The target is LivF, the high-affinity branched-chain amino acid transport ATP-binding protein.

Target sequence: MSQIALNLKDVTSGYKASVVLRKLSFSVANGEAVALLGKNGMGKTTLLKTIMGYLPKQSGAVYVHGQDMTRLPPHRIARAGIAYAPQEHALFQDLSIRDNLRLGLANVSVFDERFAEIEPIFPVFATRLRQYAGTLSGGEQKMLLVARALMMRPSIILLDEITEGLQPSVIDRLAEALLWERSRHGTTLLLIEQNVPFALKVADRYAVLKQGEIIDEGDAKEQAAAESIYEHLRV

Starting nanobody, numbered sequentially: EVQLVESGGGLVQPGRSLTLSCAASGSTFSAPLEGWYRQAPGKQRELVAAINDVGAIYADSVKGRFTISRDNAKNSIYLQMNSLRPEDTALYYCARYEAGDDSRTYWGQGTQVTVSS

Backbone model:
């Protein structure tokens, strides 16, 4: 039986005196992948930070797997099985690839098992585990960020514009990794993106966020999905 | 603006313990990633331990002796340093990676740890 993995009910959130999300209601079913599209500044990152507890919920409620997480601190929300891949500054540059991956694990004894599963997806890391993350290219750093999220074996992954500025081959690798994760583990995804082809390739459903509100939703697999999304982004 | 203040350093004999504290102010929420670094005279700054909302990792030289922990209610992180050695002598800094539209890394001024007989 399908259940809701993530449910926001009338959530208002923002920064100090600023309101960014405006009574937002939104849900993601277990195993579903949803792409949230919108221009920069429309509340996409604020939404992810609000879910994770990094920003206060001024009003409304957030449920994770049916449990009310509205007032929980970020570490408890993360331990409910949510991996968060932020847009910037997610890696410790002075840590090795191995150590960055270990930060995704509450119990480091499972590292070898978990890495063996993801290594075929990200073979670039196979012989480089002792290399410092700061020496990686931007594309390699994004792959490492996603790999760390997969190491966690999460029930939900939140992804914040992970394709920005990347070469097409890297974007394709990221898409393959996320599709593999969904197929292998049935993981729920919420993708914040502006790259429409990437978003529609990975997602079952899309939503468009504008000025803190969802203004359109649709099936990512419908032929007209891209056109509908581009119409909202063009204006 | 986030400000980080370390405390708890001092002079101790080899084999003893210290607990370092780092309190953050100017932020209303915990950071997704925090850590302790150290810099000995004439050496480059090196990571000692890091912690996020899921787990913690340690430099090889301190594994089994040091423990990083986090108290989100006090907006603070700690470093428990056991079985101290002379080579642990350094200026210890905390670092905090803020999540936000203006994401950045913040550093404290440091607290001196000196391990000598």
């Amino acid at each position: 039986m399908s259940q809701i993995a993530l449910n926001l009910k009338d959530v208002t959130s923002g920064y100090k005196a600023s309101v960014v999300l405006r009574k937002l209601s939104f849900s993601v079913a277990n195993g579903e992948a949803v792409a949230l599209l919108g221009k920069n500044g429309m509340g996409k990152t604020t939404l992810l930070k609000t879910i994770m507890g990094y920003l206060p919920k001024q009003s409304g409620a957030v449920y994770v797997h049916g449990q009310d997480m509205t007032r929980l601190p970020p570490h408890r929300i993360a331990r409910a099985g949510i991996a968060y891949a932020p847009q910037e500054h997610a890696l410790f540059q002075d840590l090795s690839i191995r150590d960055n991956l270990r930060l995704g694990l509450a119990n480091v004894s499972v590292f070898d098992e978990r890495f063996a599963e993801i290594e075929p997806i990200f073979p670039v890391f196979a012989t480089r585990l002792r290399q410092y993350a700061g020496t990686l290219s931007g594309g390699e750093q994004k792959m490492l960020l996603v790999a760390r999220a997969l190491m966690m074996r999460p029930s939900i992954i939140l992804l914040d514009e992970i394709t920005e500025g990347l070469q097409p081959s890297v974007i394709d690798r990221l898409a393959e990794a996320l599709l593999w994760e969904r197929s292998r583990h049935g993981t729920t995804l919420l993708l914040i993106e502006q790259n429409v082809p990437f978003a529609l390739k990975v997602a079952d459903r899309y939503a468009v966020l504008k000025q803190g509100e969802i203004i359109d939703e649709g099936d990512a697999k419908e032929q007209a999905a891209a056109e509908s999304i581009y119409e909202h982004l063009r204006v | 603006e986030v400000q980080l203040v370390e405390s708890g350093g001092g002079l101790v004999q080899p084999g003893r313990s210290l607990t370092l504290s780092c309190a953050a102010s100017g932020s209303t929420f915990s950071a997704p990633l925090e850590g302790w670094y150290r810099q000995a005279p004439g050496k480059q700054r090196e990571l000692v331990a890091a912690i996020n909302d899921v787990g913690a990792i340690y430099a090889d030289s301190v594994k089994g002796r040091f423990t990083i922990s986090r108290d989100n209610a006090k907006n603070s992180i700690y470093l428990q340093m056991n079985s101290l050695r002379p080579e642990d002598t350094a200026l210890y800094y905390c670092a905090r990676y803020e999540a936000g539209d203006d994401s950045r890394t913040y550093w404290g001024q440091g607290t001196q740890v000196t391990v000598s007989s």

All structures and binding effects here are computational predictions, not experimental measurements.

## Tyr97Phe

The binder's Tyr97, in CDR3, grazes target His89 and Phe92. The Tyr97Phe variant is predicted to perform worse than the starting sequence, which remains the working design. It has no reliable modelled pose, but since only a hydroxyl is removed, that group probably matters.

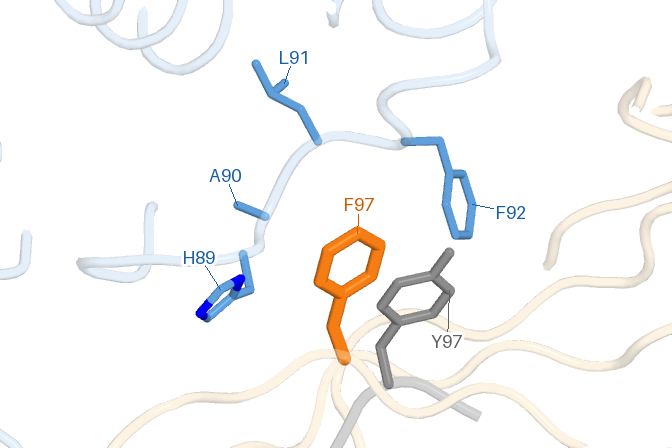
Tyr97Phe beside target His89 and Phe92, with the old side chain gray, the new one orange and target residues blue. Here and below, any dashes link polar atoms that lie close in one sampled model; the text follows the consensus of the predictions, so the two can differ.

## Ser30Asp/Asp53Ile/Asp101Leu

In CDR2, Asp53 hydrogen-bonds to target Tyr54, rests against Pro74 and His75, and makes a backbone hydrogen bond to Arg79. Binder Ser30 brushes target Tyr54 and Pro74, while Asp101 hydrogen-bonds to target Tyr15. Together, the edits diminish predicted binding and leave the pose uncertain. Losing Asp53's polar side chain is one possible cause.

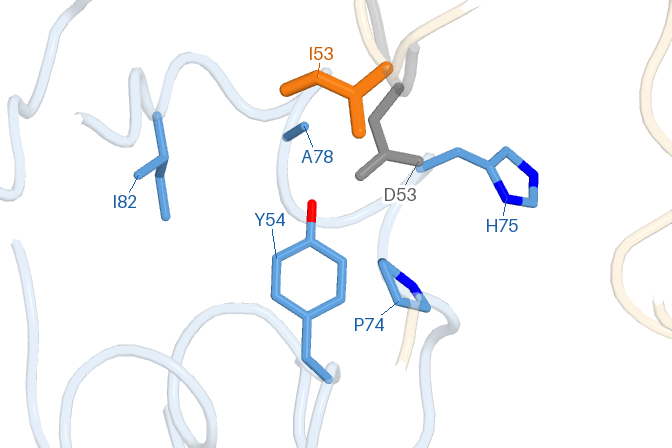
Asp53Ile, laid onto the earlier pose, near target Tyr54, Pro74 and His75.

## Asp53Thr

This edit changes only Asp53, the binder's hydrogen-bond partner for target Tyr54. On this prediction, Asp53Thr would make binding weaker. No dependable pose emerges. Threonine can also hydrogen-bond, so aspartate's charge or shape may be what suits this site.

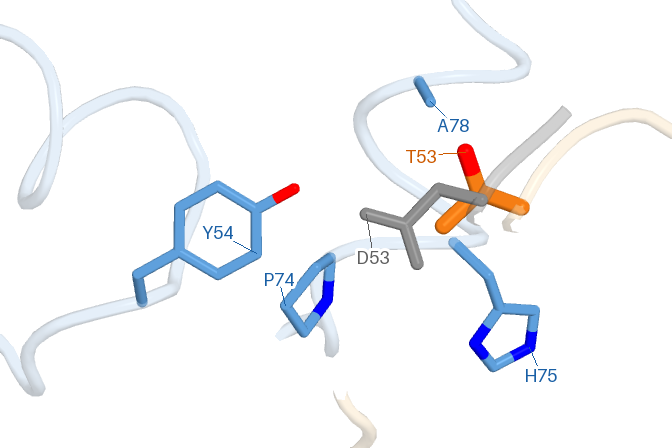
Asp53Thr beside target Tyr54, Pro74 and His75.

## Pro32Ala

Pro32, in CDR1, lies against target Tyr54. The prediction flags Pro32Ala as probably neutral for affinity, and it is not kept.

Ala32 touches target Phe92 instead, and binder Asp101 gains a salt bridge to target Lys49. Meanwhile, binder Phe29 loses its packing with target Tyr54 and Leu55, as does Tyr37 with target Asp94. These gains and losses may cancel.

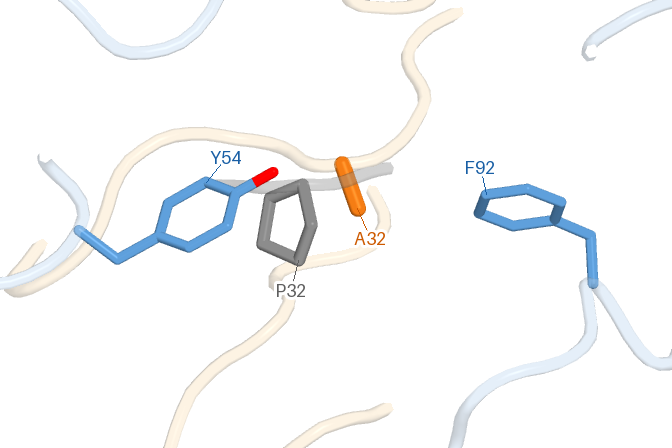
Pro32Ala with target Tyr54 and Phe92.

## Asp101Ile

Asp101, in CDR3, both leans on and hydrogen-bonds to target Tyr15. Asp101Ile is predicted to be roughly neutral for binding, so aspartate stays.

Isoleucine keeps the packing without the hydrogen bond, suggesting that the bond is dispensable. Elsewhere, binder Tyr37 picks up target Leu95, and Phe29 loses target Pro56.

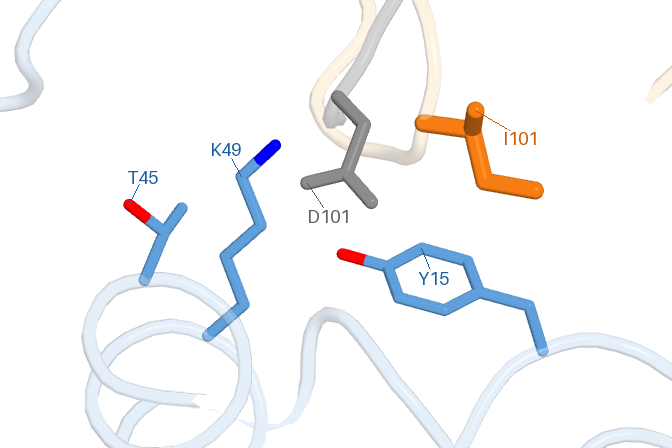
Asp101Ile near target Tyr15 and Lys49.

## Glu34Arg/Gly55Asp/Ser103Pro

Binder Glu34 and Gly55 lightly touch target Phe92 and Leu105, respectively, and Ser103 makes a backbone hydrogen bond to target His89. With these edits, engagement is expected to be impaired. The pose is unresolved. Proline lacks a backbone NH and could disturb CDR3, but either new charge might also be responsible.

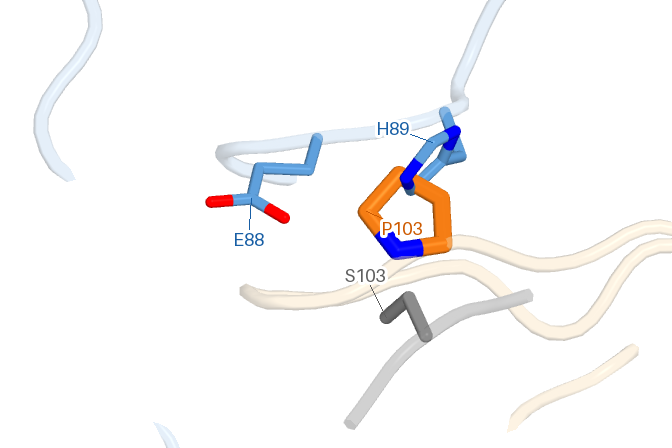
Ser103Pro, laid onto the earlier pose, beside target Glu88 and His89.

## Asp53Gln/Ala56Met/Asp101Phe

Binder Asp53 and Asp101 hydrogen-bond to target Tyr54 and Tyr15, respectively, while Ala56 has no consistent contact. This variant is predicted to perform worse than the working design and cannot be placed reliably. Every replacement of Asp53 has now accompanied a loss, which points toward that position without isolating it here.

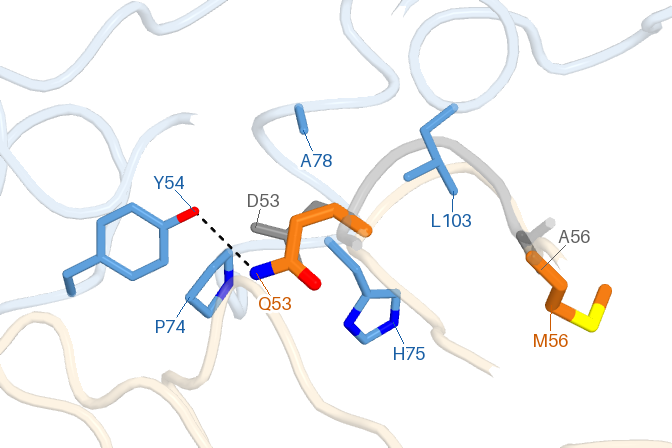
Asp53Gln/Ala56Met with target Tyr54, His75 and Leu103.

## Gly55Thr/Ile57Asn/Tyr97Asn

Ile57, in CDR2, nestles among target Leu95, Asp99, Arg102 and Leu103. Binder Gly55 skims target Leu105, and Tyr97 skims target His89 and Phe92. Judged against the working design, the edits reduce computed binding. No clear pose results, though polar asparagine at 57 seems a poor match for the leucines.

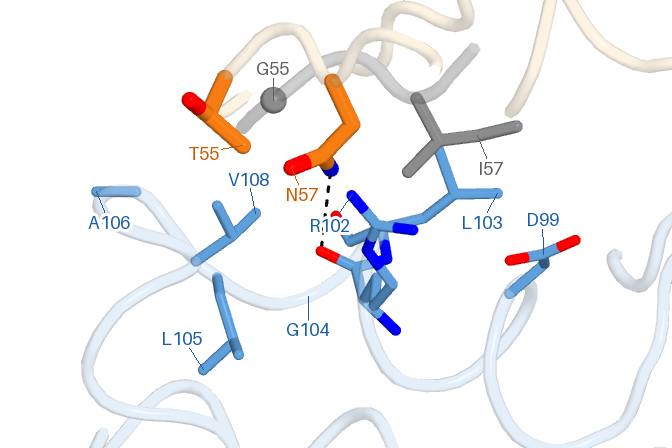
Gly55Thr/Ile57Asn near target Arg102, Leu103 and Leu105.

## Asp101Glu

This edit lengthens the binder's acidic side chain at target Tyr15 by one carbon. On this prediction, binding would be about the same, and the edit is set aside. Like isoleucine, glutamate touches the ring without hydrogen-bonding, so packing alone appears sufficient.

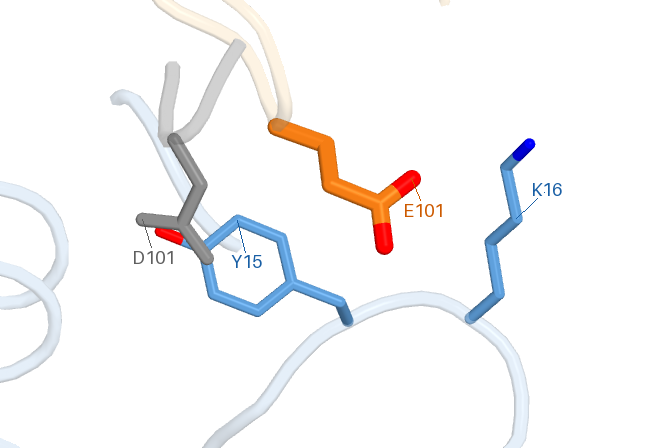
Asp101Glu near target Tyr15 and Lys16, with the old binder laid onto the new pose.

## Ile57Val

This edit trims one carbon from the binder side chain facing target Leu95, Asp99, Arg102 and Leu103. The prediction flags a large affinity gain, and Ile57Val enters the working design.

Valine keeps the same neighbours, while binder Ser103 loses its backbone hydrogen bond to target His89. The contacts do not explain the gain. Perhaps the smaller branched side chain lets CDR2 seat more comfortably.

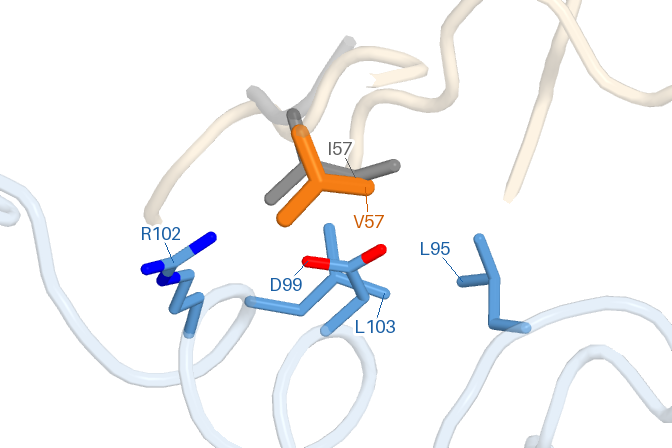
Ile57Val among target Leu95, Asp99, Arg102 and Leu103.

## Val57Pro/Gly100Leu/Ser103Ala

Binder Val57 occupies the patch around target Leu95 and Leu103. In CDR3, Gly100 now only grazes target Lys49 and Glu88, and Ser103 has no stable partner. These edits are predicted to be strongly detrimental to binding, with no trustworthy pose. Proline may distort the backbone at 57, or leucine may crowd CDR3.

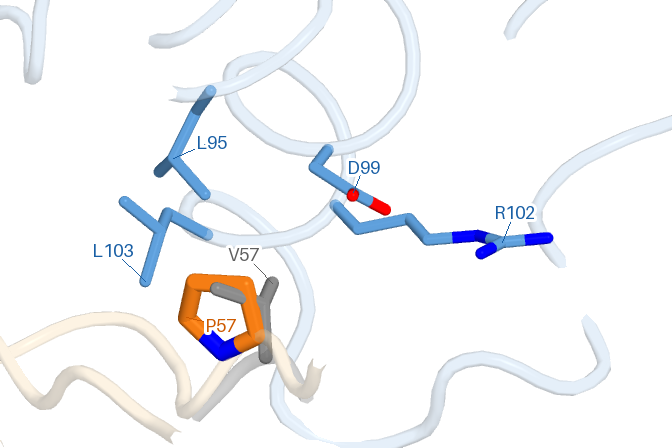
Val57Pro, laid onto the earlier pose, near target Leu95 and Leu103.

## Val57Met/Gly100His/Ser103Arg

The same binder positions all grow: Val57 at the target's leucine patch, Gly100 near target Lys49, and the unengaged Ser103. Engagement is expected to be severely impaired, and the pose is again uncertain. Crowding would fit valine's advantage over isoleucine, although the CDR3 edits could contribute.

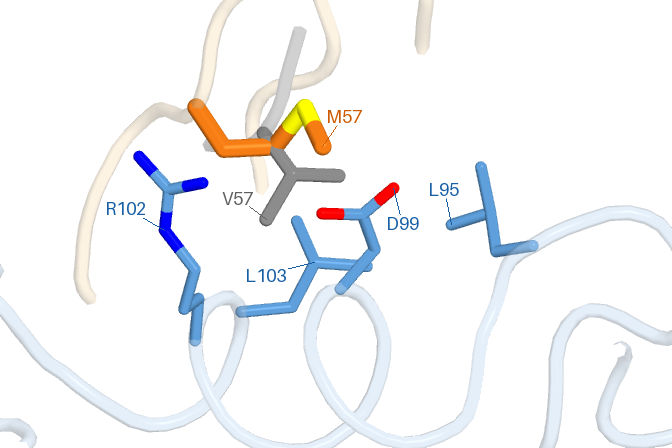
Val57Met beside target Leu95, Arg102 and Leu103.

## Asn52Tyr/Tyr58Lys/Tyr97Arg

In the working design, Asn52 and Tyr97 hydrogen-bond to the target backbone at Leu103 and His89, respectively, and Tyr58 brushes target Asp99. This variant is predicted to perform far worse.

Tyr52 still contacts target Leu103, Arg97 lies on target Phe92, and Lys58 grazes target Arg102. Both hydrogen bonds disappear, along with CDR2 packing against target His75 and Leu105. Those losses plausibly outweigh a new backbone hydrogen bond between binder Gly55 and target Leu103.

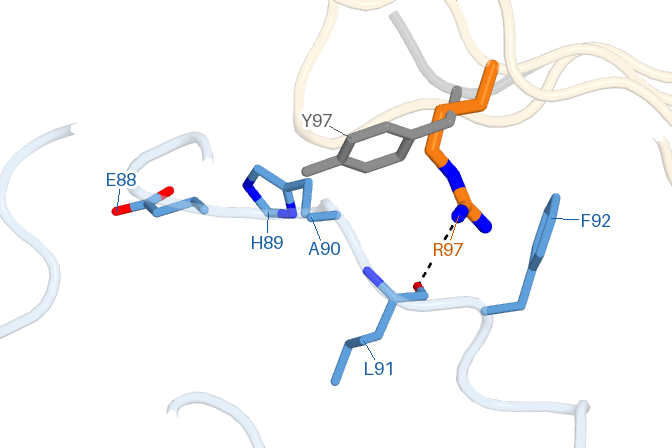
Tyr97Arg beside target His89 and Phe92.

## Ala50Asp/Gly55Ala/Ala56Leu

In CDR2, Ala50 sits against target Phe92, while Gly55 and Ala56 make glancing contacts around target Leu103. Compared with the working design, the edits sharply diminish predicted binding, and no convincing pose remains. A carboxylate against the nonpolar ring could be costly, as could losing glycine's flexibility.

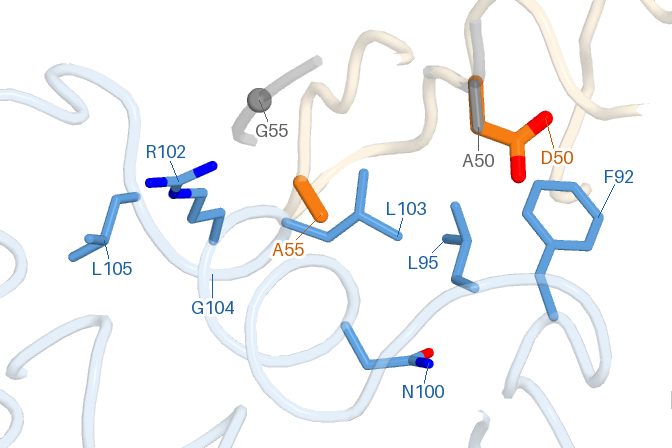
Ala50Asp/Gly55Ala, laid onto the earlier pose, near target Phe92, Leu103 and Leu105.

## Pro32Leu/Leu33Ser/Tyr58Asp

In CDR1, Pro32 now barely reaches target Tyr54, and Leu33 rests on target Phe92. Binder Tyr58 brushes target Asp99. On this prediction, the edits would make binding much stronger, and all three join the working design.

Leu32 packs against target Tyr54 and Tyr84, Ser33 retains target Phe92, and Asp58 grazes target Asp99 and Arg102. Binder Phe29 reaches target Lys16, and Gly55 gains a backbone hydrogen bond with target Leu103. In exchange, binder Tyr37 loses target Asp94, and Asp60 approaches the like-charged target Asp99. Leucine's fit against the aromatic rings is an appealing explanation, but no variant tests it alone.

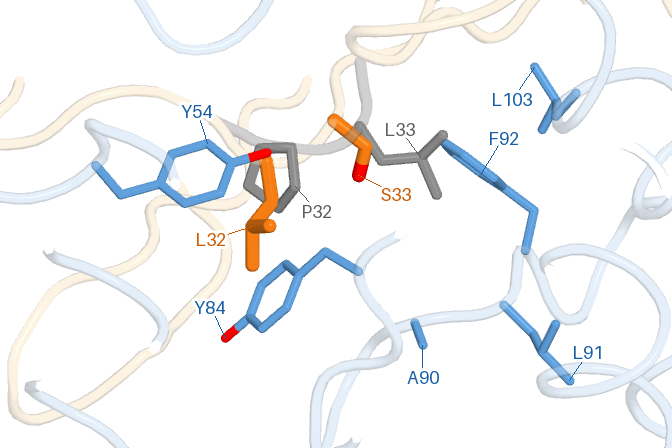
Pro32Leu/Leu33Ser with target Tyr54, Tyr84 and Phe92.

## Ala56Met

Binder Ala56 only skims target Leu103. Ala56Met is flagged as making little difference to predicted affinity and is not kept. Methionine makes the same faint contact, so its extra length probably finds little to grip.

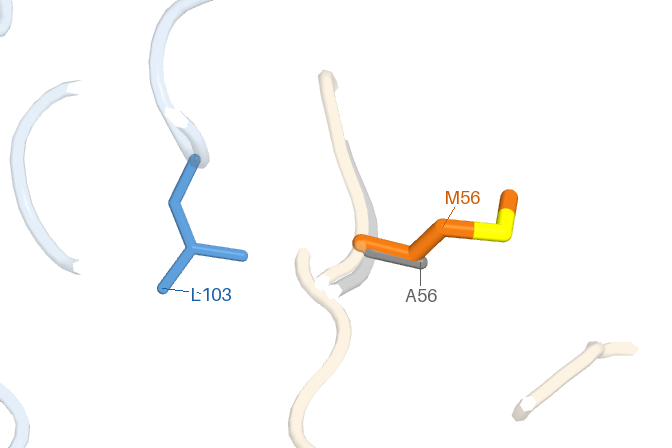
Ala56Met beside target Leu103.

## Gly55Tyr

Binder Gly55 shares a backbone-to-backbone hydrogen bond with target Leu103. Gly55Tyr is predicted to be highly detrimental to binding.

Tyrosine lies against target Leu105 and Ala106, but the hydrogen bond is gone, as is binder Phe29's contact with target Lys16. Glycine probably permits a close backbone approach that added packing cannot replace.

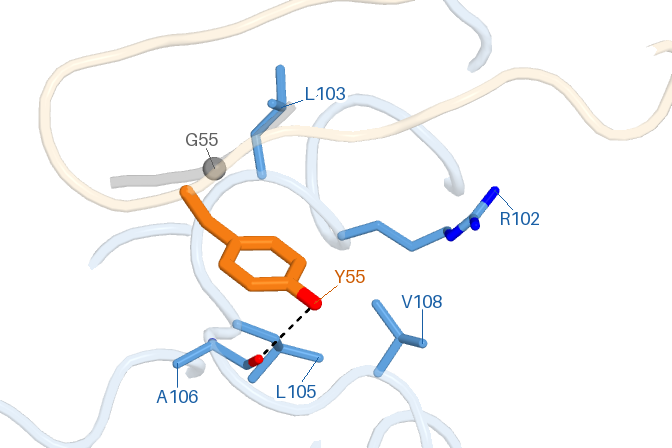
Gly55Tyr near target Leu103, Leu105 and Ala106.

## What LivF wants from a binder

The best design carries Pro32Leu/Leu33Ser/Ile57Val/Tyr58Asp. It has a confidently modelled interface and is predicted to bind far better than the start.

Final sequence: EVQLVESGGGLVQPGRSLTLSCAASGSTFSALSEGWYRQAPGKQRELVAAINDVGAVDADSVKGRFTISRDNAKNSIYLQMNSLRPEDTALYYCARYEAGDDSRTYWGQGTQVTVSS

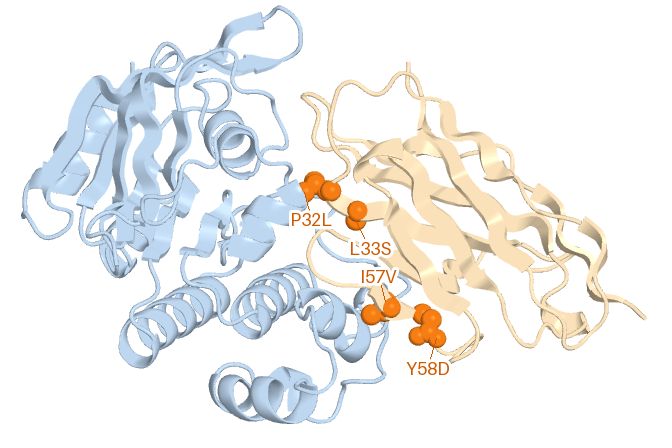
The final complex, with the target pale blue, the binder pale orange and side chains that differ from the start as orange spheres.

The predictions favor a compact CDR2 against the target's Leu95 and Leu103 patch: valine at binder position 57, with Asn52 and Gly55 hydrogen-bonding to the target backbone. They also favor keeping Asp53 at target Tyr54, and Tyr97, hydroxyl included, at target His89. Hydrophobic Leu32 against the target's tyrosines, and small Ser33 and Ala50 against its Phe92, look suitable too, though that evidence comes from combined edits.

Binder positions 56 and 101 tolerate the single edits tried, without predicted gain. The predictions argue against replacing Asp53 or adding bulk at 55 and, less directly, against charge at 50 or a long, polar or proline residue at 57.